Target, a DciA family protein from Ottowia thiooxydans: MQTYRRSTSVSLLQAVEGAPTLSHLSHLASQSAVRLALIRPLMPKLLQAAVQAGALEEGSWCLLVPNSAAAAKLRQMTPSLLEVLQARGHPVEKLRIKIITTTGQPGFRR

Starting antibody Fv, heavy and light variable domains: VH: EVQLVESGGGLVQPGRSLRLSCAASGFTISSYFMHWVRQAPGKGLEWVSGITHFLGNTDYADSVKGRFTISRDNAKNSLYLQMNSLRAEDTALYYCAKVKLSSSSRYGPIDYWGQGTLVTVSS VL: DIQMTQSPSSLSASVGDRVTITCRASQSIDRFVNWFQHKPGKAPKLLIYGASRLQSGVPSRFSGSGSGTDFTLTISSLQPEDFATYYCQQDLNLLLRTFGQGTKLEIK

Predicted structure:
């Protein structure tokens, strides 16, 4: 019995609908994860545990955080993090910060 | 000349504590990521713990998390590993290790190791 | 944790042989792989970093290749001093490190 059931998310749905090949989109997801791994140890411990990798598009990279305090801290660190990413061969031109809650609702504060 | 000299190993009973030291010379310890790596008899290399330069964030292998604490003393240019609640499987040769200069490097491999200090945990 | 699986676990070879050791990561780690040589009674020695970069002072018979999940260490013409245990290591985030289980290279 062949049953295809996929847990779809906004990112997975975007990868299926008219995007480049799945191999290309898997590569972009991998490049986002690599970038987060490169900089996570340089963050305060509480931020390390809370931050998630988001979309990588043409040098614009998104990081996901649980609240506005985490977003503010991450914003303060952005120049240092971009410098490290450049030194380590994975430059990012713009860092976008998106707040999501533990309930998964993007942009929800507190 | 870079040197790392480990000390503090010895024979200890299970459940006891031991503190390892690593005296560094030829470089400033706080400017580099530093690590502890161990090798149990007849086994391969196992990463134990690390500490970042400047910020001093730490991380641990799951096998030692909650029992071991990495720290450093910049005034003494020394790295430490506090080992609590020791178990027989912690028996190993423990190495102190330095990461290659990372401030302008794309890669940061471990480029220097001490000679190790032996810890034996036995009743 | 990222798992690193080396193959083979042990290998017998003669001086002059070409030797290949492989390492597979449980997830993509880009090129953040190091290779170490370890002889009994000595500290480990860095051979290759960044998957393919030769460390200063290491003979050119050592080379590395790969990216993503599959990596290879090659010794083009084995010398007597090359009999040792070899380890791959991932260092994707520079702090947390994972070694392969090692490959013991013995004289035939």
């Amino acid at each position: 019995m062949q049953t295809y059931r996929r847990s779809t998310s906004v990112s997975l749905l975007q990868a299926v609908e008219g995007a480049p090949t799945l191999s290309h989109l898997s590569h972009l997801a991998s490049q986002s994860a690599v970038r987060l791994a490169l900089i996570r140890p340089l963050m305060p411990k509480l931020l390390q545990a809370a931050v998630q990798a988001g979309a990588l598009e043409e040098g614009s990279w998104c990081l996901l955080v649980p609240n506005s305090a985490a977003a503010a801290k991450l914003r303060q660190m952005t120049p240092s993090l971009l410098e490290v990413l450049q030194a380590r061969g994975h430059p990012v031109e713009k860092l976008r910060i998106k707040i999501i809650t533990t309930t998964g609702q993007p942009g929800f504060r507190r | 000349e870079v040197q790392l000299v480990e000390s503090g190993g010895g024979l200890v009973q299970p459940g006891r504590s031991l503190r390892l030291s690593c005296a560094a010379s030829g470089f400033t310890i706080s400017s580099y990521f530093m690590h502890w790596v161990r090798q149990a008899p007849g086994k391969g290399l196992e990463w134990v713990s690390g500490i970042t330069h400047f910020l001093g964030n730490t991380d641990y292998a799951d096998s030692v998390k909650g029992r071991f604490t990495i720290s450093r003393d910049n005034a003494k240019n020394s790295l430490y590993l506090q080992m609590n609640s020791l178990r027989a499987e912690d028996t190993a040769l423990y190495y102190c290790a330095k990461v290659k200069l990372s401030s302008s490097s794309r890669y940061g491999p471990i480029d220097y190791w001490g000679q190790g200090t032996l810890v034996t945990v036995s009743s | 944790d990222i798992q690193m699986t080396q193959s083979p676990s042990s290998l017998s070879a003669s001086v002059g042989d070409r030797v290949t050791i492989t390492c597979r990561a449980s997830q993509s780690i880009d090129r953040f792989v190091n290779w170490f040589q370890h002889k009994p009674g000595k500290a480990p020695k860095l051979l290759i970093y960044g998957a393919s970069r030769l460390q200063s002072g290491v003979p050119s018979r050592f080379s590395g290749s790969g990216s993503g999940t599959d990596f290879t260490l090659t010794i083009s013409s084995l010398q007597p001093e090359d009999f040792a245990t070899y380890y791959c290591q991932q260092d994707l985030n520079l702090l947390l490190r994972t070694f392969g289980q090692g490959t013991k290279l013995e004289i035939k």

The site is mostly helical. It takes in target V34, A37, L38, P41 and L42, the loop residues M43 and P44, then K45 and Q48, and further along the chain M77, E83, V84, A87, R88 and loop residue H90. Antibody residues are marked heavy or light and numbered sequentially along each chain. All structures and outcomes here come from computed predictions, not from measured affinities. Each mutant is compared with the parent sequence, meaning the best design so far, which begins as the starting Fv.

The first mutant is light L92M, in CDR-L3, where the leucine rests against target A37. Predicted binding is reduced. The model cannot place the complex reliably, so there are no new contacts to explain why a longer, unbranched side chain fares worse here.

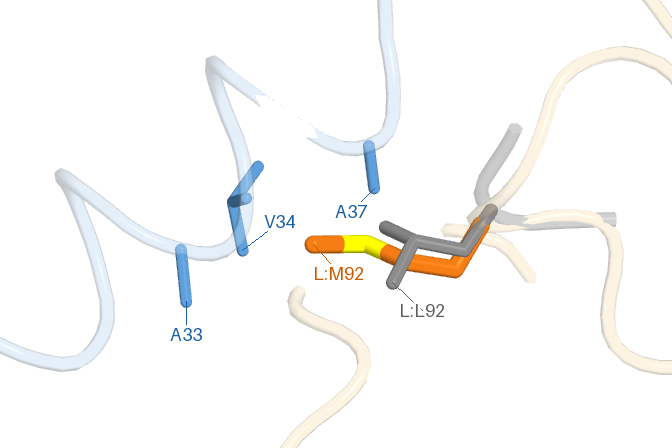
Light L92M laid onto the parent's pose near target A33, V34 and A37, with the old side chain gray, the new one orange and target residues blue. Only one of the repeated predictions is pictured each time, with dashes for its possible hydrogen bonds; the discussion ignores those that don't recur across predictions.

Next, light F32D is paired with light L94Q. Light F32, in CDR-L1, lies against target L38, R88 and H90, while light L94, in CDR-L3, also touches R88. This mutant is less likely to bind, by the model, and its pose is uncertain. Both mutations trade nonpolar surface for polar groups, which may cost more packing than an aspartate near an arginine can repay.

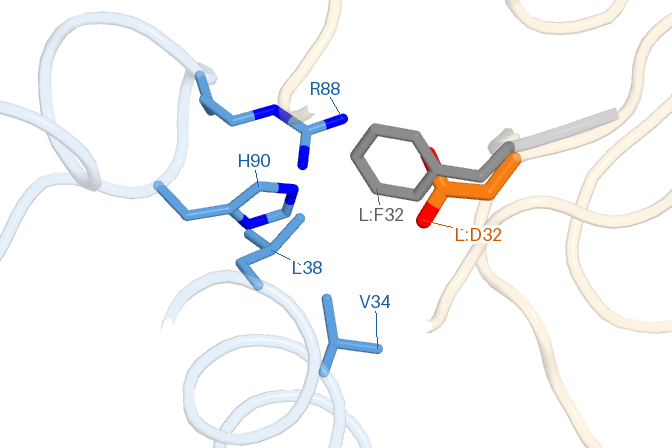
Light F32D laid onto the parent's pose, with target V34, L38, R88 and H90.

Heavy L55F changes a CDR-H2 leucine that contacts target L42, and comes with heavy L101I, at a CDR-H3 position with no stable target contact. The result is expected to be a weaker binder. No dependable pose emerges. The ring may be awkward beside L42, or isoleucine may disturb CDR-H3, but the two cannot be separated.

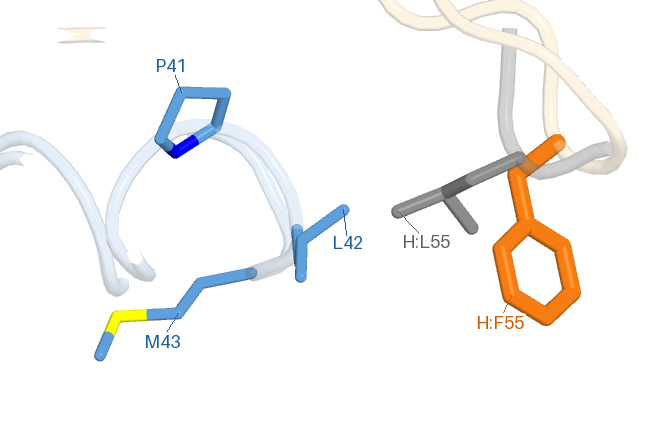
Heavy L55F laid onto the parent's pose, with target P41, L42 and M43.

Light F32M, on its own, replaces the ring that meets target L38, R88 and H90. Predicted binding drops, and the model settles on no clear arrangement. Since methionine is also hydrophobic, greasiness alone seems insufficient, and the flat, rigid ring probably matters.

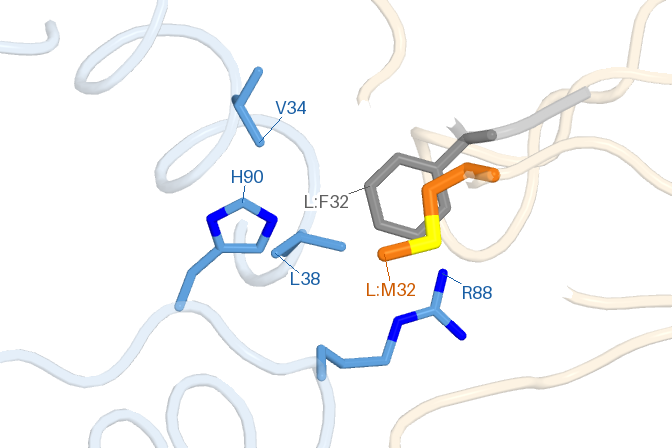
Light F32M, with target V34, L38, R88 and H90.

Light L92M returns, at the position touching target A37, now with heavy D111Y, whose CDR-H3 aspartate has no lasting contact with the target. Predicted binding is greatly improved, and this mutant becomes the parent sequence. Light M92 reaches target V34 as well as A37. Heavy Y107 gains a hydrogen bond to target E83, and both it and light D91 gain backbone hydrogen bonds with R88, while light N93 and L95 ease away from P41. Because light L92M alone was unfavorable, heavy D111Y makes the difference in this background, although it is never tried alone. Heavy Y111 makes no steady contact either, so it may act indirectly by shaping CDR-H3.

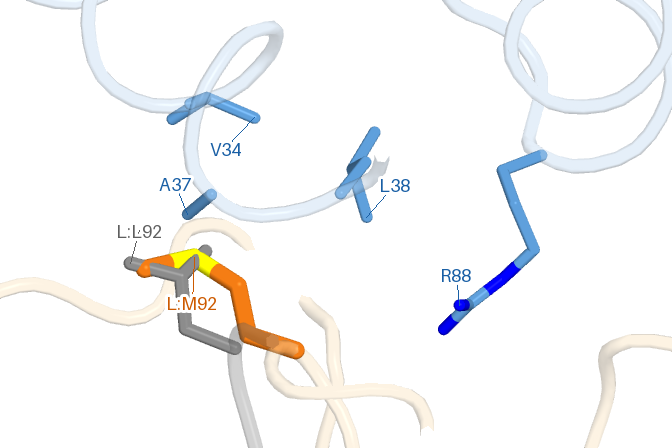
Light L92M, with target V34, A37, L38 and R88.

On the new parent sequence, heavy Y107R is combined with light R31S. The CDR-H3 tyrosine hydrogen-bonds to target E83, lies across V84, A87 and R88, and makes the backbone hydrogen bond with R88. Light R31 has no consistent contact. By the model, this mutant is much less likely to bind, and it has no trustworthy pose. Arginine could in principle pair with E83, but it gives up the ring and brings positive charge near R88, a plausible cost, though light R31S may contribute.

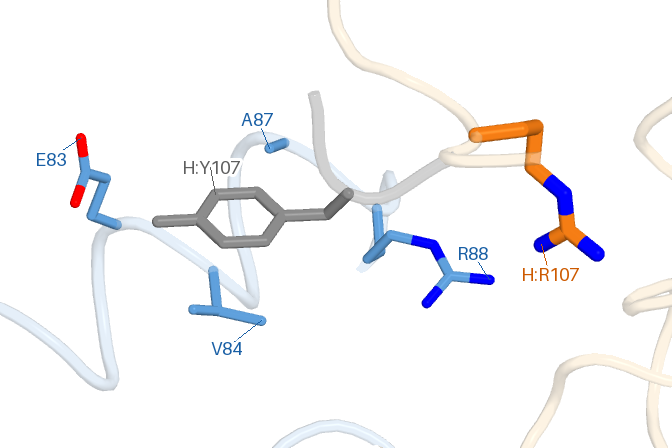
Heavy Y107R laid onto the parent's pose, with target E83, V84, A87 and R88.

Heavy Y107W puts a different aromatic at that same spot, alongside light D30M, which removes a CDR-L1 hydrogen bond to target H90. A far weaker binder is expected. The placement is again unresolved. Tryptophan is bulkier and lacks tyrosine's hydroxyl, and methionine cannot replace the aspartate's hydrogen bond, so either mutation could be responsible.

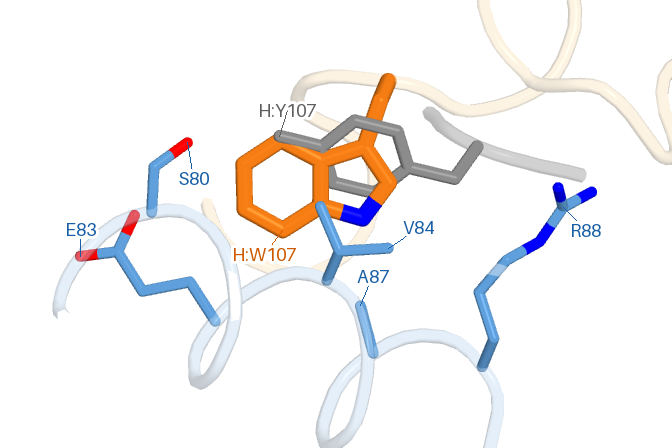
Heavy Y107W, with target S80, E83, V84, A87 and R88.

Light L94Q and light L95W alter neighbors in CDR-L3, the former leaning on target R88 and the latter only grazing P41. Predicted binding is sharply reduced, with no reliable complex to inspect. Glutamine may cover the hydrocarbon stem of R88 poorly, and tryptophan may crowd P41.

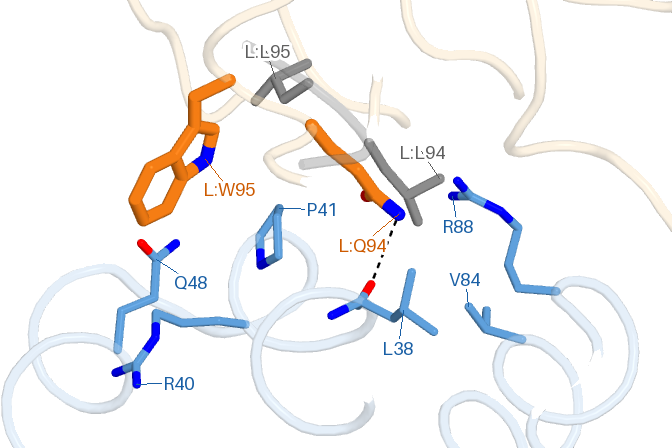
Light L94Q and L95W, with target L38, R40, P41, Q48, V84 and R88.

Another mutant joins light L94D, at the leucine against target R88, with heavy D59N, at a CDR-H2 aspartate that just brushes K45. The model rates it much less likely to bind and leaves the pose in doubt. Heavy D59N removes a negative charge near a lysine. Every polar replacement of light L94 has also fared poorly, suggesting a need for nonpolar packing, though each came with another mutation.

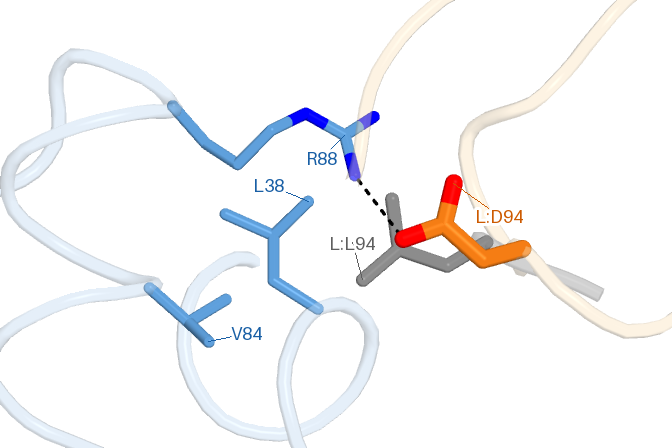
Light L94D, with target L38, V84 and R88.

Heavy N57S shortens a CDR-H2 residue that hydrogen-bonds to the backbone of target P41 and M43, while light F32T removes the ring on L38, R88 and H90. Predicted binding falls steeply. Without a credible pose the reason is a guess, but serine may not reach the backbone, and threonine covers much less surface than phenylalanine.

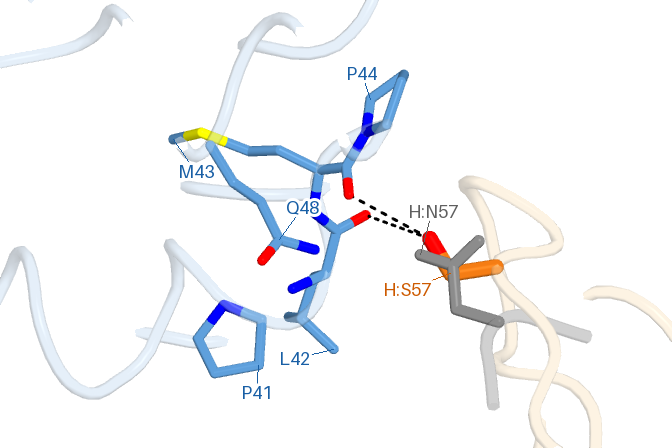
Heavy N57S, with target P41, L42, M43, P44 and Q48.

Heavy N57R changes that same backbone-binding asparagine, together with heavy L55I, whose leucine now only skims target L42. This one is expected to be a much weaker binder, and the model finds no convincing fit. Neither the shorter serine nor the longer arginine reproduces asparagine's compact donor and acceptor pair, which may explain both results, although neither was tried alone.

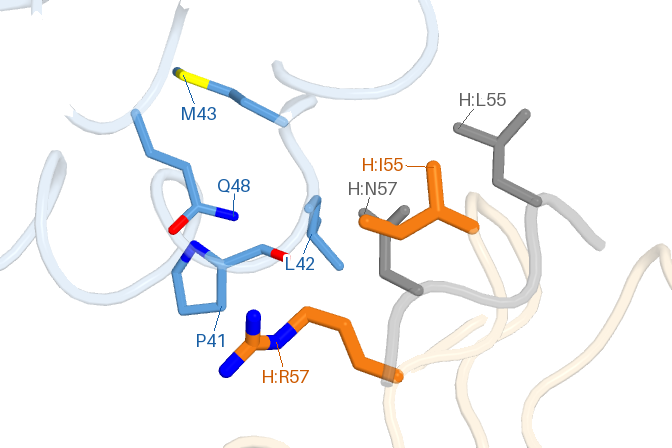
Heavy N57R and L55I, with target P41, L42, M43 and Q48.

Heavy T58S, at a CDR-H2 residue making a backbone hydrogen bond with target K45, is tried with light F32L, again at the ring on L38, R88 and H90. Predicted binding is reduced. Heavy S58 keeps the hydrogen bond, but light L32 hardly reaches L38 and R88 and loses H90. Light L95 gains packing against P41, while heavy Y107 leaves A87. The missing ring is the likelier cause, in line with light F32M.

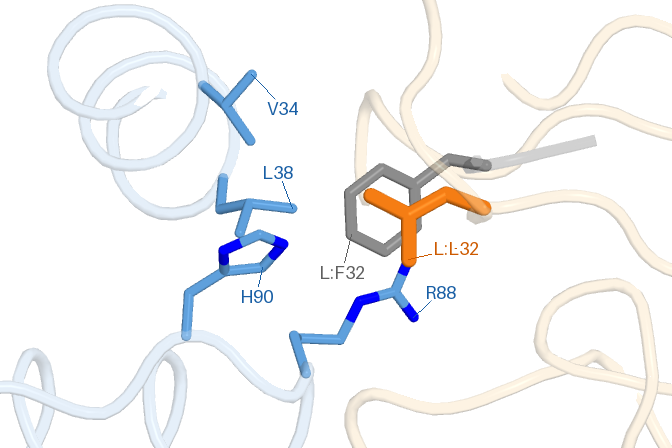
Light F32L, with target V34, L38, R88 and H90.

Heavy F54P replaces a CDR-H2 phenylalanine that has no regular contact with the target. The mutant is more likely to bind, by the model, and takes over as the parent sequence. The proline makes no steady contact either, and heavy Y107 loses its packing on target A87, so contacts do not explain the gain. Proline may stiffen the loop in a useful shape.

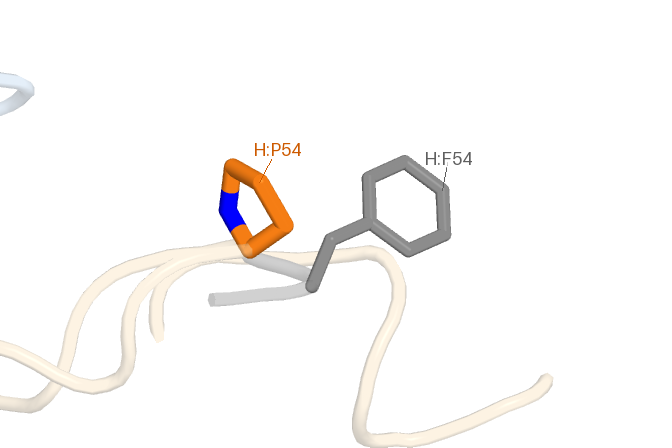
Heavy F54P, with no target residue close enough to be drawn.

In this parent sequence, heavy L55 sits against target M43 and P44, and heavy R106 in CDR-H3 forms a salt bridge with E83. With heavy L55W and heavy R106G together, predicted binding is greatly reduced. The tryptophan keeps M43 and P44 and adds M77, but the glycine loses the salt bridge. Heavy S104 gains a hydrogen bond to E83, heavy Y107 trades packing on E83 for A87, light L94 picks up L38, and light M92 loses V34. The added contacts apparently fail to compensate, perhaps because glycine removes a charge pair and loosens CDR-H3, or because the tryptophan strains the fit.

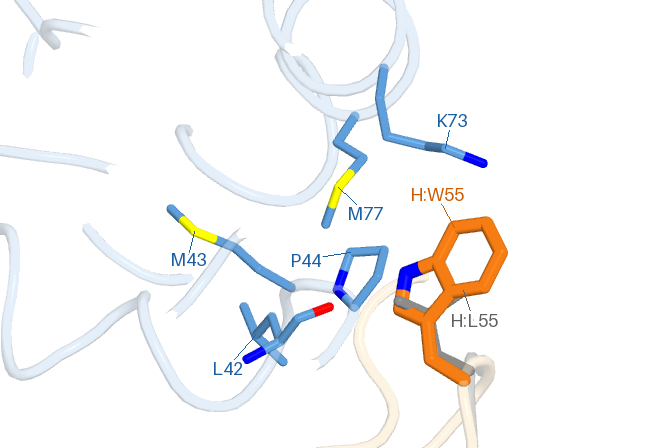
Heavy L55W, with target L42, M43, P44, K73 and M77.

Light N93D and light L95Q change CDR-L3 residues that each make only glancing contact with target P41. This mutant is expected to be a stronger binder, and both mutations are kept. Light D93 remains peripheral, while light Q95 settles against P41. Elsewhere, heavy D59 forms a salt bridge with K45 and light D30 packs against V34. A small shift in how the antibody sits could explain this, but neither mutation can be credited alone.

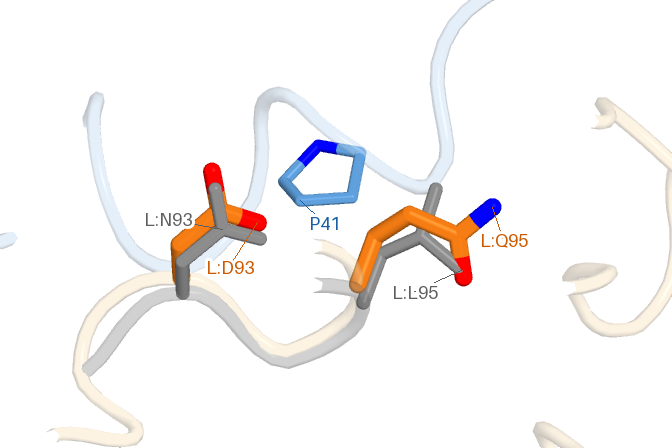
Light L95Q and N93D, with target P41.

That mutant is the best design overall, carrying heavy F54P and D111Y with light L92M, N93D and L95Q. Its modelled interface is confident, and it is predicted to be much more likely to bind than the starting Fv.

Final sequence: VH: EVQLVESGGGLVQPGRSLRLSCAASGFTISSYFMHWVRQAPGKGLEWVSGITHPLGNTDYADSVKGRFTISRDNAKNSLYLQMNSLRAEDTALYYCAKVKLSSSSRYGPIYYWGQGTLVTVSS VL: DIQMTQSPSSLSASVGDRVTITCRASQSIDRFVNWFQHKPGKAPKLLIYGASRLQSGVPSRFSGSGSGTDFTLTISSLQPEDFATYYCQQDMDLQLRTFGQGTKLEIK

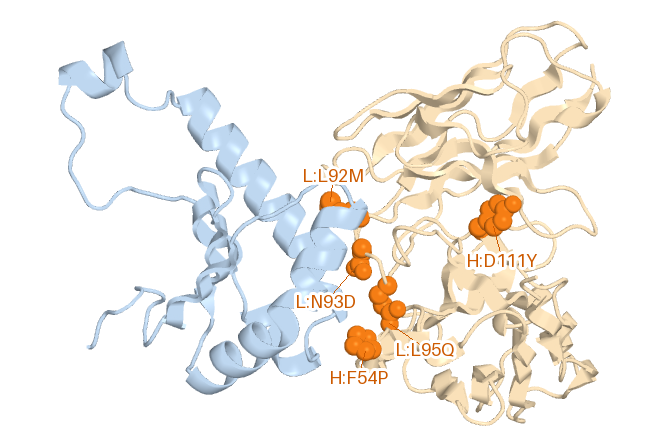
The whole final complex, with the target pale blue, the antibody pale orange and side chains that differ from the start as orange spheres.

For this target, the predictions favor surrounding R88 with phenylalanine at light 32, leucine at light 94, aspartate at light 91 for a salt bridge, and tyrosine at heavy 107, which also covers E83 and V84. Around target P41 to K45, they favor packing from heavy F33, heavy L55 and light Q95, asparagine at heavy 57 for the exposed backbone, the backbone hydrogen bond from heavy 58, and an acid at heavy 59 facing K45. Methionine at light 92, against A37, is favored only in company with heavy Y111, and that tyrosine and heavy P54 show that positions without steady contacts can matter.

The clearest thing to avoid is losing the ring at light 32. With less certainty, because the mutations came in pairs, the predictions also disfavor polar residues at light 94, replacing heavy N57 or Y107, larger aromatics at heavy 55 or light 95, and glycine at heavy 106.